Engineer: The target is an arsenate reductase from Alphaproteobacteria, possibly one domain of it: MDNIKIYHNPKCSKSREALKLLNNKGLTIDIVLYMVNRLTYNDLKLILNKLNITPNELIRKNEKKYKELISIKNNPTDDDLINFMIDHPNLIQRPIVEIDGKIVVARPPEKILDLIKSNMSP

The starting binder is a nanobody: QVQLVESGGGPVEAGGSLRLSCAASGRTSDIFAMAWFRQAPGKEREFLSVLLFDFGFTSIADSVKGRFTMSRDPAKITVYLQMNGLKPEDTAVYYCAAGKASPYIRYSTPSFYGDWGQGTQVTVSS

This is the structural model for those sequences.
Amino acid sequence: MDNIKIYHNPKCSKSREALKLLNNKGLTIDIVLYMVNRLTYNDLKLILNKLNITPNELIRKNEKKYKELISIKNNPTDDDLINFMIDHPNLIQRPIVEIDGKIVVARPPEKILDLIKSNMSP
Amino acid sequence: QVQLVESGGGPVEAGGSLRLSCAASGRTSDIFAMAWFRQAPGKEREFLSVLLFDFGFTSIADSVKGRFTMSRDPAKITVYLQMNGLKPEDTAVYYCAAGKASPYIRYSTPSFYGDWGQGTQVTVSS
């Protein structure tokens, strides 16, 4: 189990719980600080494809910024939503954990345990 | 440029303890991560532990978990490796390493670290 990645927001309690869970399992983790270095359009497309969800399912709709953006741009397209998340990374649901090519939004963080079980190597 | 100086190595009997220190000097404000690695003869450098200063994250390699503990001096850029229950297989040169801020943190990989100490020898006799 050698390709473990977390898209991490240190200010988010669920993201910290996910990182702690992985660390407590003795796993070595590549940490992506997506709030510091923005994800590209292609990064988000890949994440969405691996998650098998739409941009509408990934974007956090309870944020004040989201409500502002949709009030300005009525009926946003999938591309609009991806660009919202590029420009405002706090709109991306978190944490996102990838283990050996399989990926989840870890809410609740216990979903990581299921991902670990499904990627167990001999 | 950061200079790292390890100290505290030496001979020790199996079951014993040692405390390694690594003092950083120079452009220490650029340090985002400090880590301990070791290298036994004929082997590659092995990751032991890391401290990421910005969010207080620490990790310790599973192979030494429960025996080794990493800590820091809150007043200085100095890190410690407390090593208990030492075994002959812990015999190695122990290295301190420092890394700069990066949005992609591969803390267990030697190439992540731009600055290295000269190492301190730990020799555990049976």
């Amino acid at each position: 189990m050698d390709n473990i990645k977390i898209y991490h927001n240190p200010k988010c309690s669920k993201s910290r719980e996910a990182l702690k869970l992985l660390n407590n399992k003795g796993l070595t983790i590549d940490i992506v600080l997506y709030m510091v270095n923005r994800l590209t359009y292609n990064d988000l497309k890949l994440i969405l494809n691996k998650l098998n969800i739409t941009p509408n399912e990934l974007i956090r709709k309870n944020e004040k910024k989201y409500k502002e953006l949709i009030s300005i741009k009525n009926n946003p397209t999938d591309d609009d939503l991806i660009n919202f998340m590029i420009d405002h990374p706090n709109l991306i649901q978190r944490p996102i954990v990838e283990i050996d090519g399989k990926i989840v939004v870890a809410r609740p963080p216990e979903k990581i345990l299921d991902l670990i079980k499904s990627n167990m190597s001999p | 440029q950061v200079q790292l100086v390890e100290s505290g190595g030496g001979p020790v009997e199996a079951g014993g303890s040692l405390r390694l220190s690594c003092a950083a000097s120079g452009r220490t404000s650029d340090i985002f991560a400090m880590a301990w690695f070791r290298q036994a003869p004929g082997k590659e450098r092995e990751f032991l532990s890391v401290l990421l200063f910005d969010f207080g994250f620490t990790s310790i390699a599973d192979s030494v978990k429960g025996r080794f503990t990493m800590s820091r001096d809150p007043a200085k850029i100095t890190v410690y490796l407390q090593m208990n229950g030492l075994k002959p297989e812990d015999t190695a040169v122990y290295y301190c390493a420092a890394g700069k801020a990066s949005p992609y943190i591969r803390y267990s990989t030697p190439s992540f670290y731009g600055d290295w100490g000269q190492g301190t020898q730990v020799t555990v006799s049976s």

Where do they meet?

Analyst: The structures and the effects of mutations all come from computation, not experiment. Numbering runs sequentially along each chain, with no antibody scheme. The site centres on a target strand, Asp30 to Val32, flanked by loop residues Thr28, Ile29 and Leu33. The nanobody's CDR3 lies along it, making backbone hydrogen bonds. CDR2 meets the target's helical Leu19 and Asn23 and its loop residues His8 and Pro10.

Engineer: The first round makes Arg106→Val and Ser108→Asn in CDR3. What happens?

Analyst: Computed binding goes down sharply. In the parent sequence, Arg106 forms a salt bridge with target Asp30, and Ser108 rests against target Thr28. Valine cannot pair with a charge, which may matter, but the variant has no reliable placement and either mutation could be responsible.

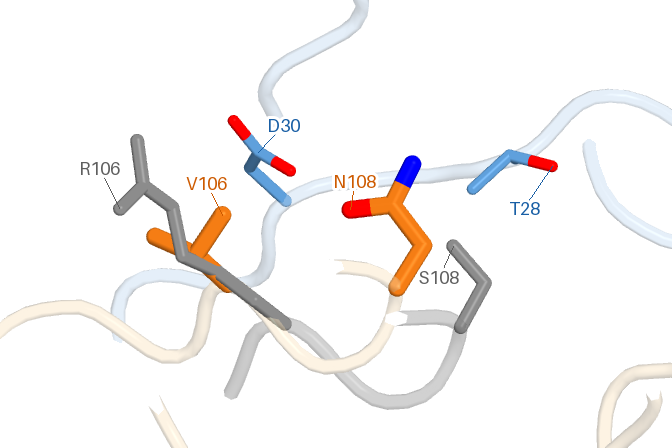
Arg106→Val and Ser108→Asn near target Thr28 and Asp30, with old side chains gray, new ones orange and target residues blue. Only one of the repeated predictions is pictured each time, with dashes for its possible hydrogen bonds; only those that persist from model to model count as bonds in the text.

Engineer: And Ser108→Arg alone?

Analyst: It ranks far worse, and the model cannot settle on a complex. A long, charged side chain probably does not fit where serine meets target Thr28.

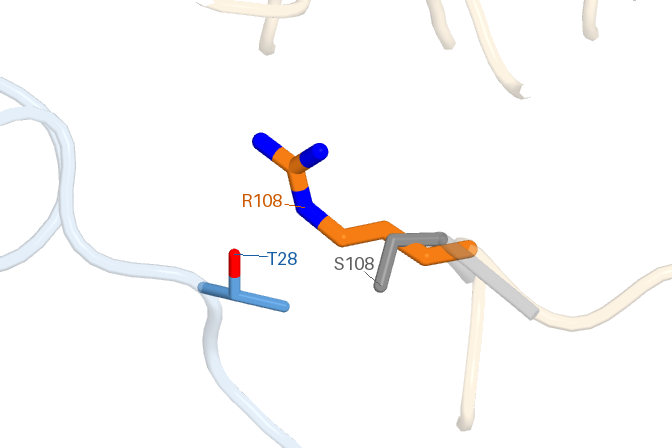
Ser108→Arg beside target Thr28.

Engineer: What about Leu52→Asp in CDR2 with Ser102→Tyr in CDR3?

Analyst: That variant is much less likely to bind, by the model. The original residues only graze target Ile31 and Leu33, respectively, and the new contacts are uncertain. A charge beside hydrophobic Ile31 could be costly, as could the bulk of tyrosine.

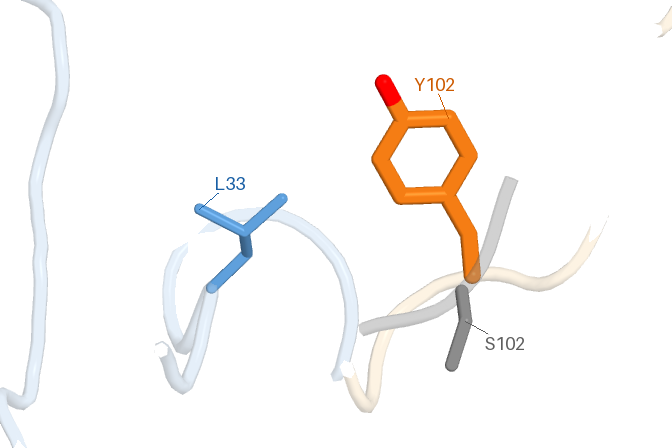
Ser102→Tyr near target Leu33, overlaid on the parent's pose.

Engineer: How do Phe57→Leu in CDR2 and Tyr104→Lys in CDR3 fare?

Analyst: They score far below the parent sequence, with no dependable pose. Phe57 normally covers target Leu19 and Asn23, while Tyr104 lies against target Val32. Losing both rings plausibly weakens packing on helix and strand at once.

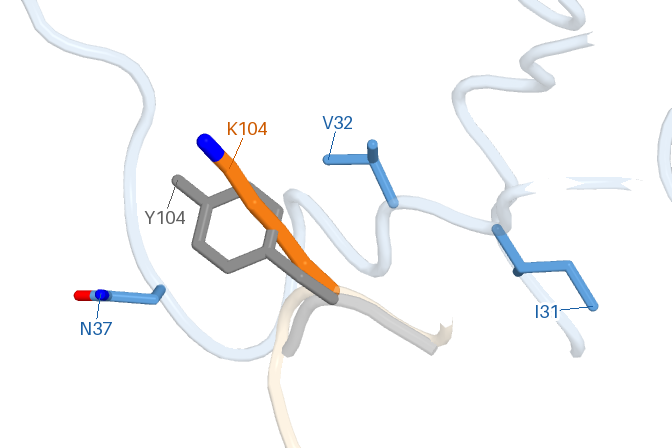
Tyr104→Lys with target Ile31, Val32 and Asn37.

Engineer: Suppose Phe57→Leu comes with Tyr107→Ile in CDR3.

Analyst: The design again ranks far worse. Tyr107 packs against target Thr28, Ile29 and Ile31 and hydrogen-bonds to the Ile29 backbone. Isoleucine lacks both its reach and its hydroxyl. Still, no clear complex emerges, and Leu57 may share the blame.

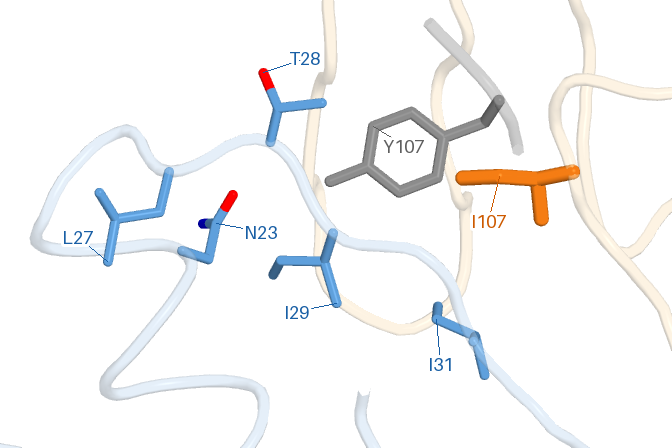
Tyr107→Ile facing target Thr28, Ile29 and Ile31.

Engineer: What do Phe57→Gly and Ser59→Thr do in CDR2?

Analyst: The modelled interface deteriorates badly, leaving no trustworthy pose. Glycine removes the ring that lies on the target helix, and threonine adds a methyl where Ser59 hydrogen-bonds to target Asn23. Phe57 looks useful, though none of these rounds changes it alone.

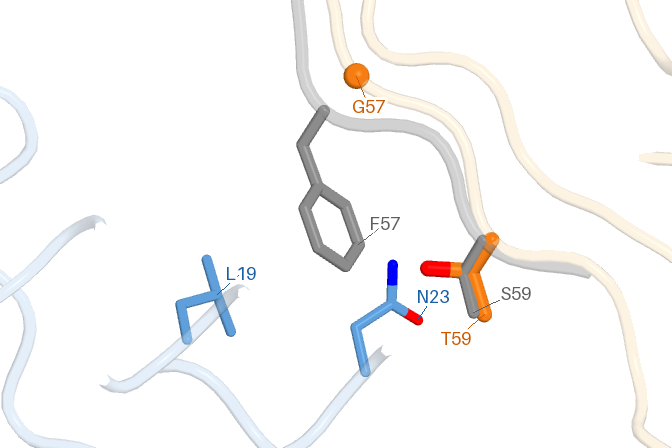
Phe57→Gly and Ser59→Thr by target Leu19 and Asn23, overlaid on the parent's pose.

Engineer: And Phe55→His in CDR2 with Ser108→Leu?

Analyst: Computed binding drops steeply, and the placement becomes uncertain. Phe55 sits against target His8, Pro10 and Leu33, a largely nonpolar patch that may suit histidine less well. Alternatively, leucine may crowd target Thr28.

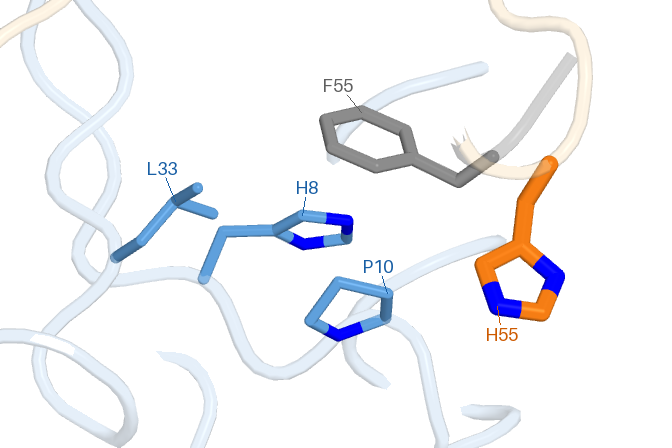
Phe55→His near target His8, Pro10 and Leu33, overlaid on the parent's pose.

Engineer: What follows from Ser59→Pro and Tyr107→Phe?

Analyst: The pair ranks far below the parent sequence. Each mutation removes a hydroxyl, so the side-chain hydrogen bonds to target Asn23 and Ile29 cannot form. Proline might also distort CDR2, but there is no reliable structure to show it.

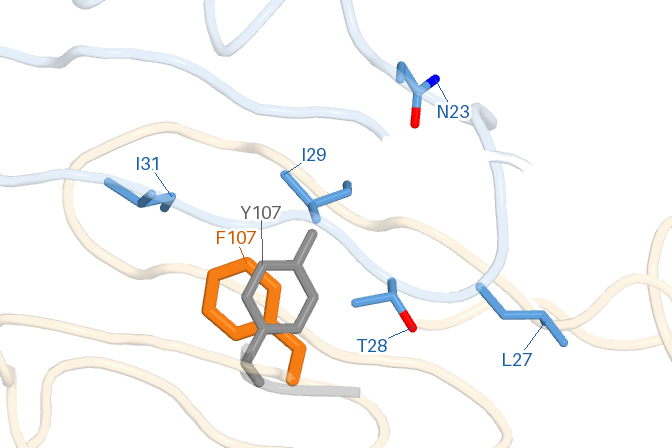
Tyr107→Phe with target Thr28, Ile29 and Ile31.

Engineer: How about Tyr107→Ile with Ser108→Gly?

Analyst: By the model, binding is much less likely, and no firm pose appears. Both original side chains touch target Thr28. Losing the tyrosine's packing and hydrogen bond could explain it, and glycine may also loosen the loop.

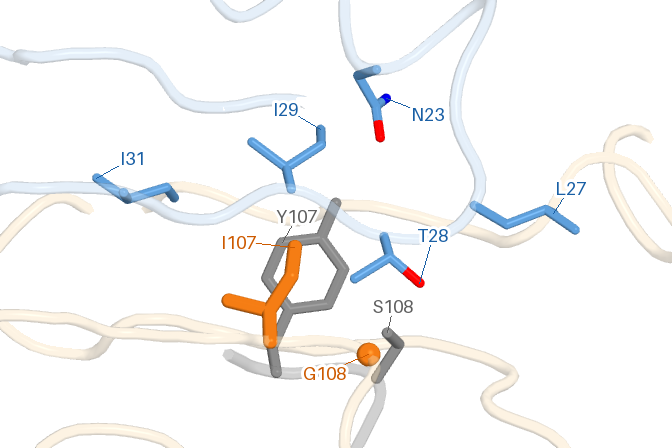
Tyr107→Ile and Ser108→Gly near target Thr28, Ile29 and Ile31.

Engineer: And Ser108→Ala alone?

Analyst: It scores above the start and becomes the parent sequence. Alanine packs against target Thr28 just as serine does, so the contacts do not explain the gain. Given the arginine result, I infer that a small side chain suits this spot and needs no hydroxyl.

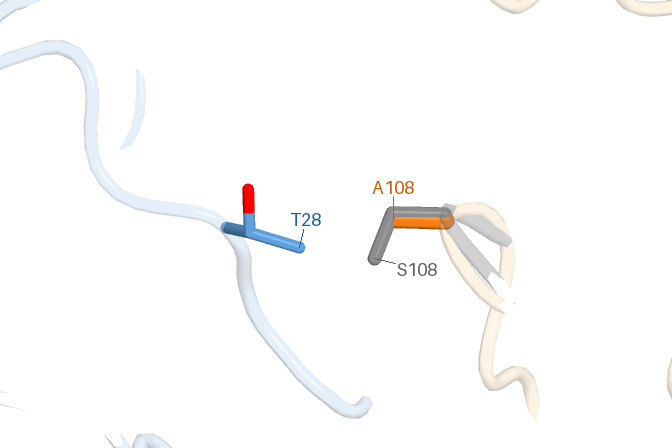
Ser108→Ala beside target Thr28.

Engineer: What about Pro103→Gly and Tyr104→Leu in CDR3?

Analyst: Computed binding goes up, and both mutations carry forward. Gly103 keeps the backbone hydrogen bond with target Leu33 but loses proline's packing on Asn37. In the parent, Tyr104 hydrogen-bonds to target Asp30 and packs on Val32, whereas Leu104 only brushes the strand. Lost contacts cannot account for a gain; perhaps the loop settles along the strand more easily.

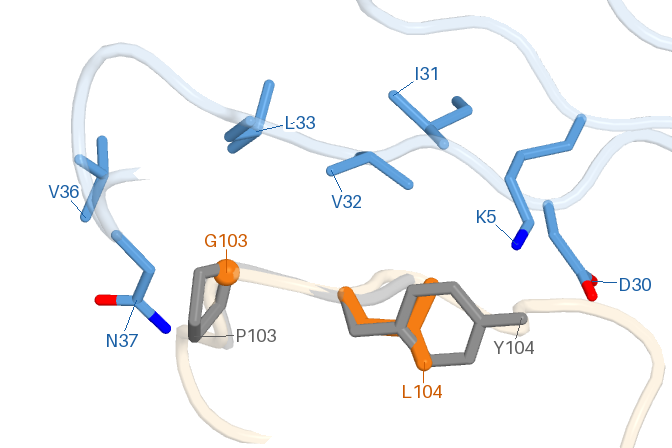
Pro103→Gly and Tyr104→Leu along target Asp30 to Leu33 and Asn37.

Engineer: How does Ile105→Met in CDR3 compare?

Analyst: It ranks worse, so isoleucine stays. Both residues make the backbone hydrogen bond with target Ile31 and pack on Ile31 and Leu33, but elsewhere binder Asp62 loses contact with target Gly26. The stiffer, beta-branched isoleucine may support strand pairing better than flexible methionine.

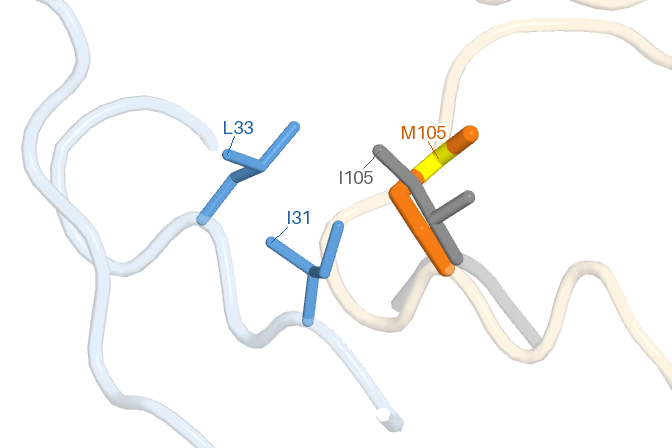
Ile105→Met against target Ile31 and Leu33.

Engineer: What do Phe55→Leu in CDR2 and Ala101→Ile in CDR3 give?

Analyst: The modelled interface improves, and this becomes the parent sequence. Leu55 keeps the contact with target Pro10 but gives up His8 and Leu33. Ile101 now reaches Leu33, where alanine has no steady contact. Hydrophobic cover of Leu33 thus seems to pass from one loop to the other, though neither mutation can be credited alone.

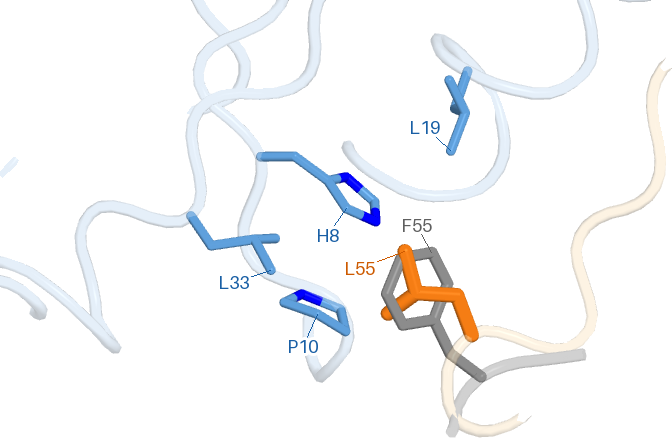
Phe55→Leu with target His8, Pro10, Leu19 and Leu33.

Engineer: And Thr58→Ser in CDR2?

Analyst: It scores about level with the parent sequence, which keeps threonine. Either residue hydrogen-bonds to target Asn23 through its backbone, so the methyl group probably matters little.

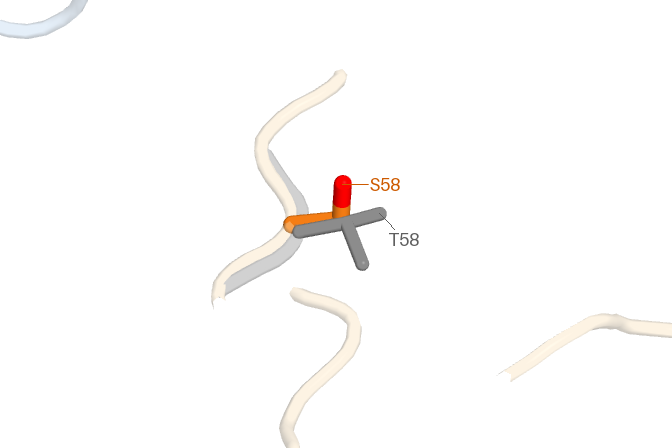
Thr58→Ser, with no target residue close enough to be drawn.

Engineer: What does Tyr107→His do?

Analyst: Computed binding falls a long way. Histidine preserves the hydrogen bond to the target's Ile29 backbone but loses the packing on Thr28, Ile29 and Ile31. Because this mutation stands alone, it suggests that the hydrogen bond is not enough without the larger ring's packing.

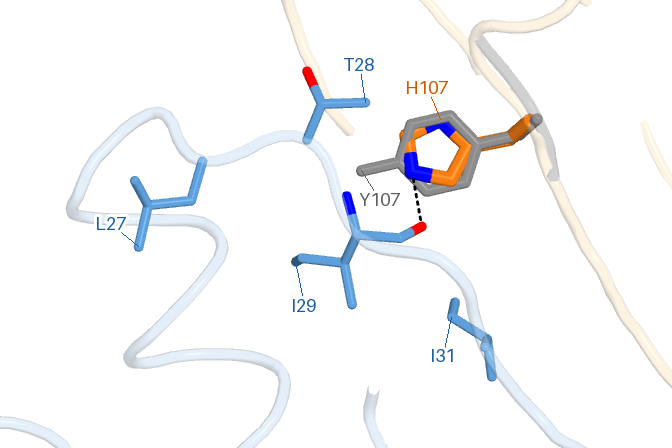
Tyr107→His facing target Leu27, Thr28, Ile29 and Ile31.

Engineer: How about Leu55→Ala with Ser59→Leu?

Analyst: That ranks far worse. Ala55 no longer reaches target Pro10, and Leu59 trades serine's hydrogen bond to target Asn23 for packing on Leu19 and Asn23. Binder Phe57 shifts from Asn23 to target Arg16 and Lys20, and binder Thr58 loses its backbone bond to Asn23. Binder Phe32 gains contact with target Leu33, but the new packing apparently cannot offset the losses.

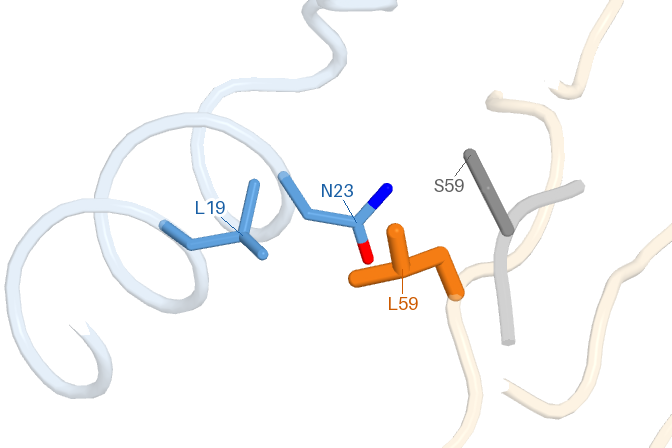
Ser59→Leu beside target Leu19 and Asn23.

Engineer: Which design is best overall?

Analyst: The one carrying Phe55→Leu, Ala101→Ile, Pro103→Gly, Tyr104→Leu and Ser108→Ala. It ranks far better than the start, and its interface is predicted with confidence: QVQLVESGGGPVEAGGSLRLSCAASGRTSDIFAMAWFRQAPGKEREFLSVLLFDLGFTSIADSVKGRFTMSRDPAKITVYLQMNGLKPEDTAVYYCAAGKISGLIRYATPSFYGDWGQGTQVTVSS

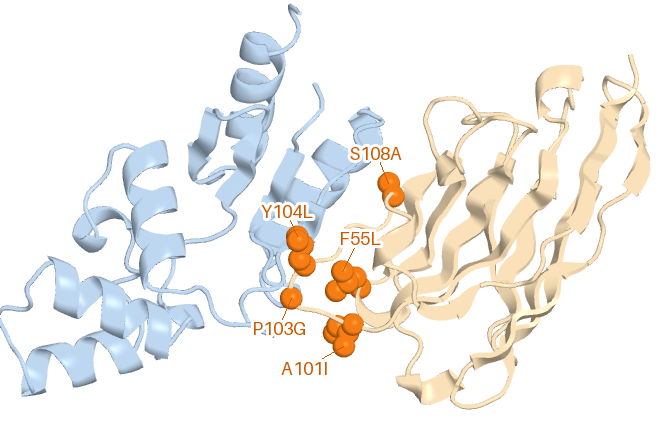
The final complex, with the target pale blue, the binder pale orange and side chains that differ from the start as orange spheres.

Engineer: So what does this target want from a binder?

Analyst: The predictions favor a CDR3 whose backbone pairs with target Leu33 and Ile31 through positions 103 and 105, with hydrophobic Ile101 and Ile105 covering that patch. They favor tyrosine at 107 for both packing and hydrogen bonding, and a small alanine at 108. Arg106 supplies the salt bridge to target Asp30, though its value is never isolated. Position 104 need not be aromatic, at least beside Gly103.

In CDR2, they favor hydrophobic side chains at 55 and 57 that reach target Pro10 and Leu19, while Ser59 and the backbone of residue 58 hydrogen-bond to target Asn23. The clearest things to avoid are arginine at 108, histidine at 107 and, less severely, methionine at 105. Paired mutations also caution, less conclusively, against a charge at 52 or 104, shrinking Phe57 or replacing Ser59.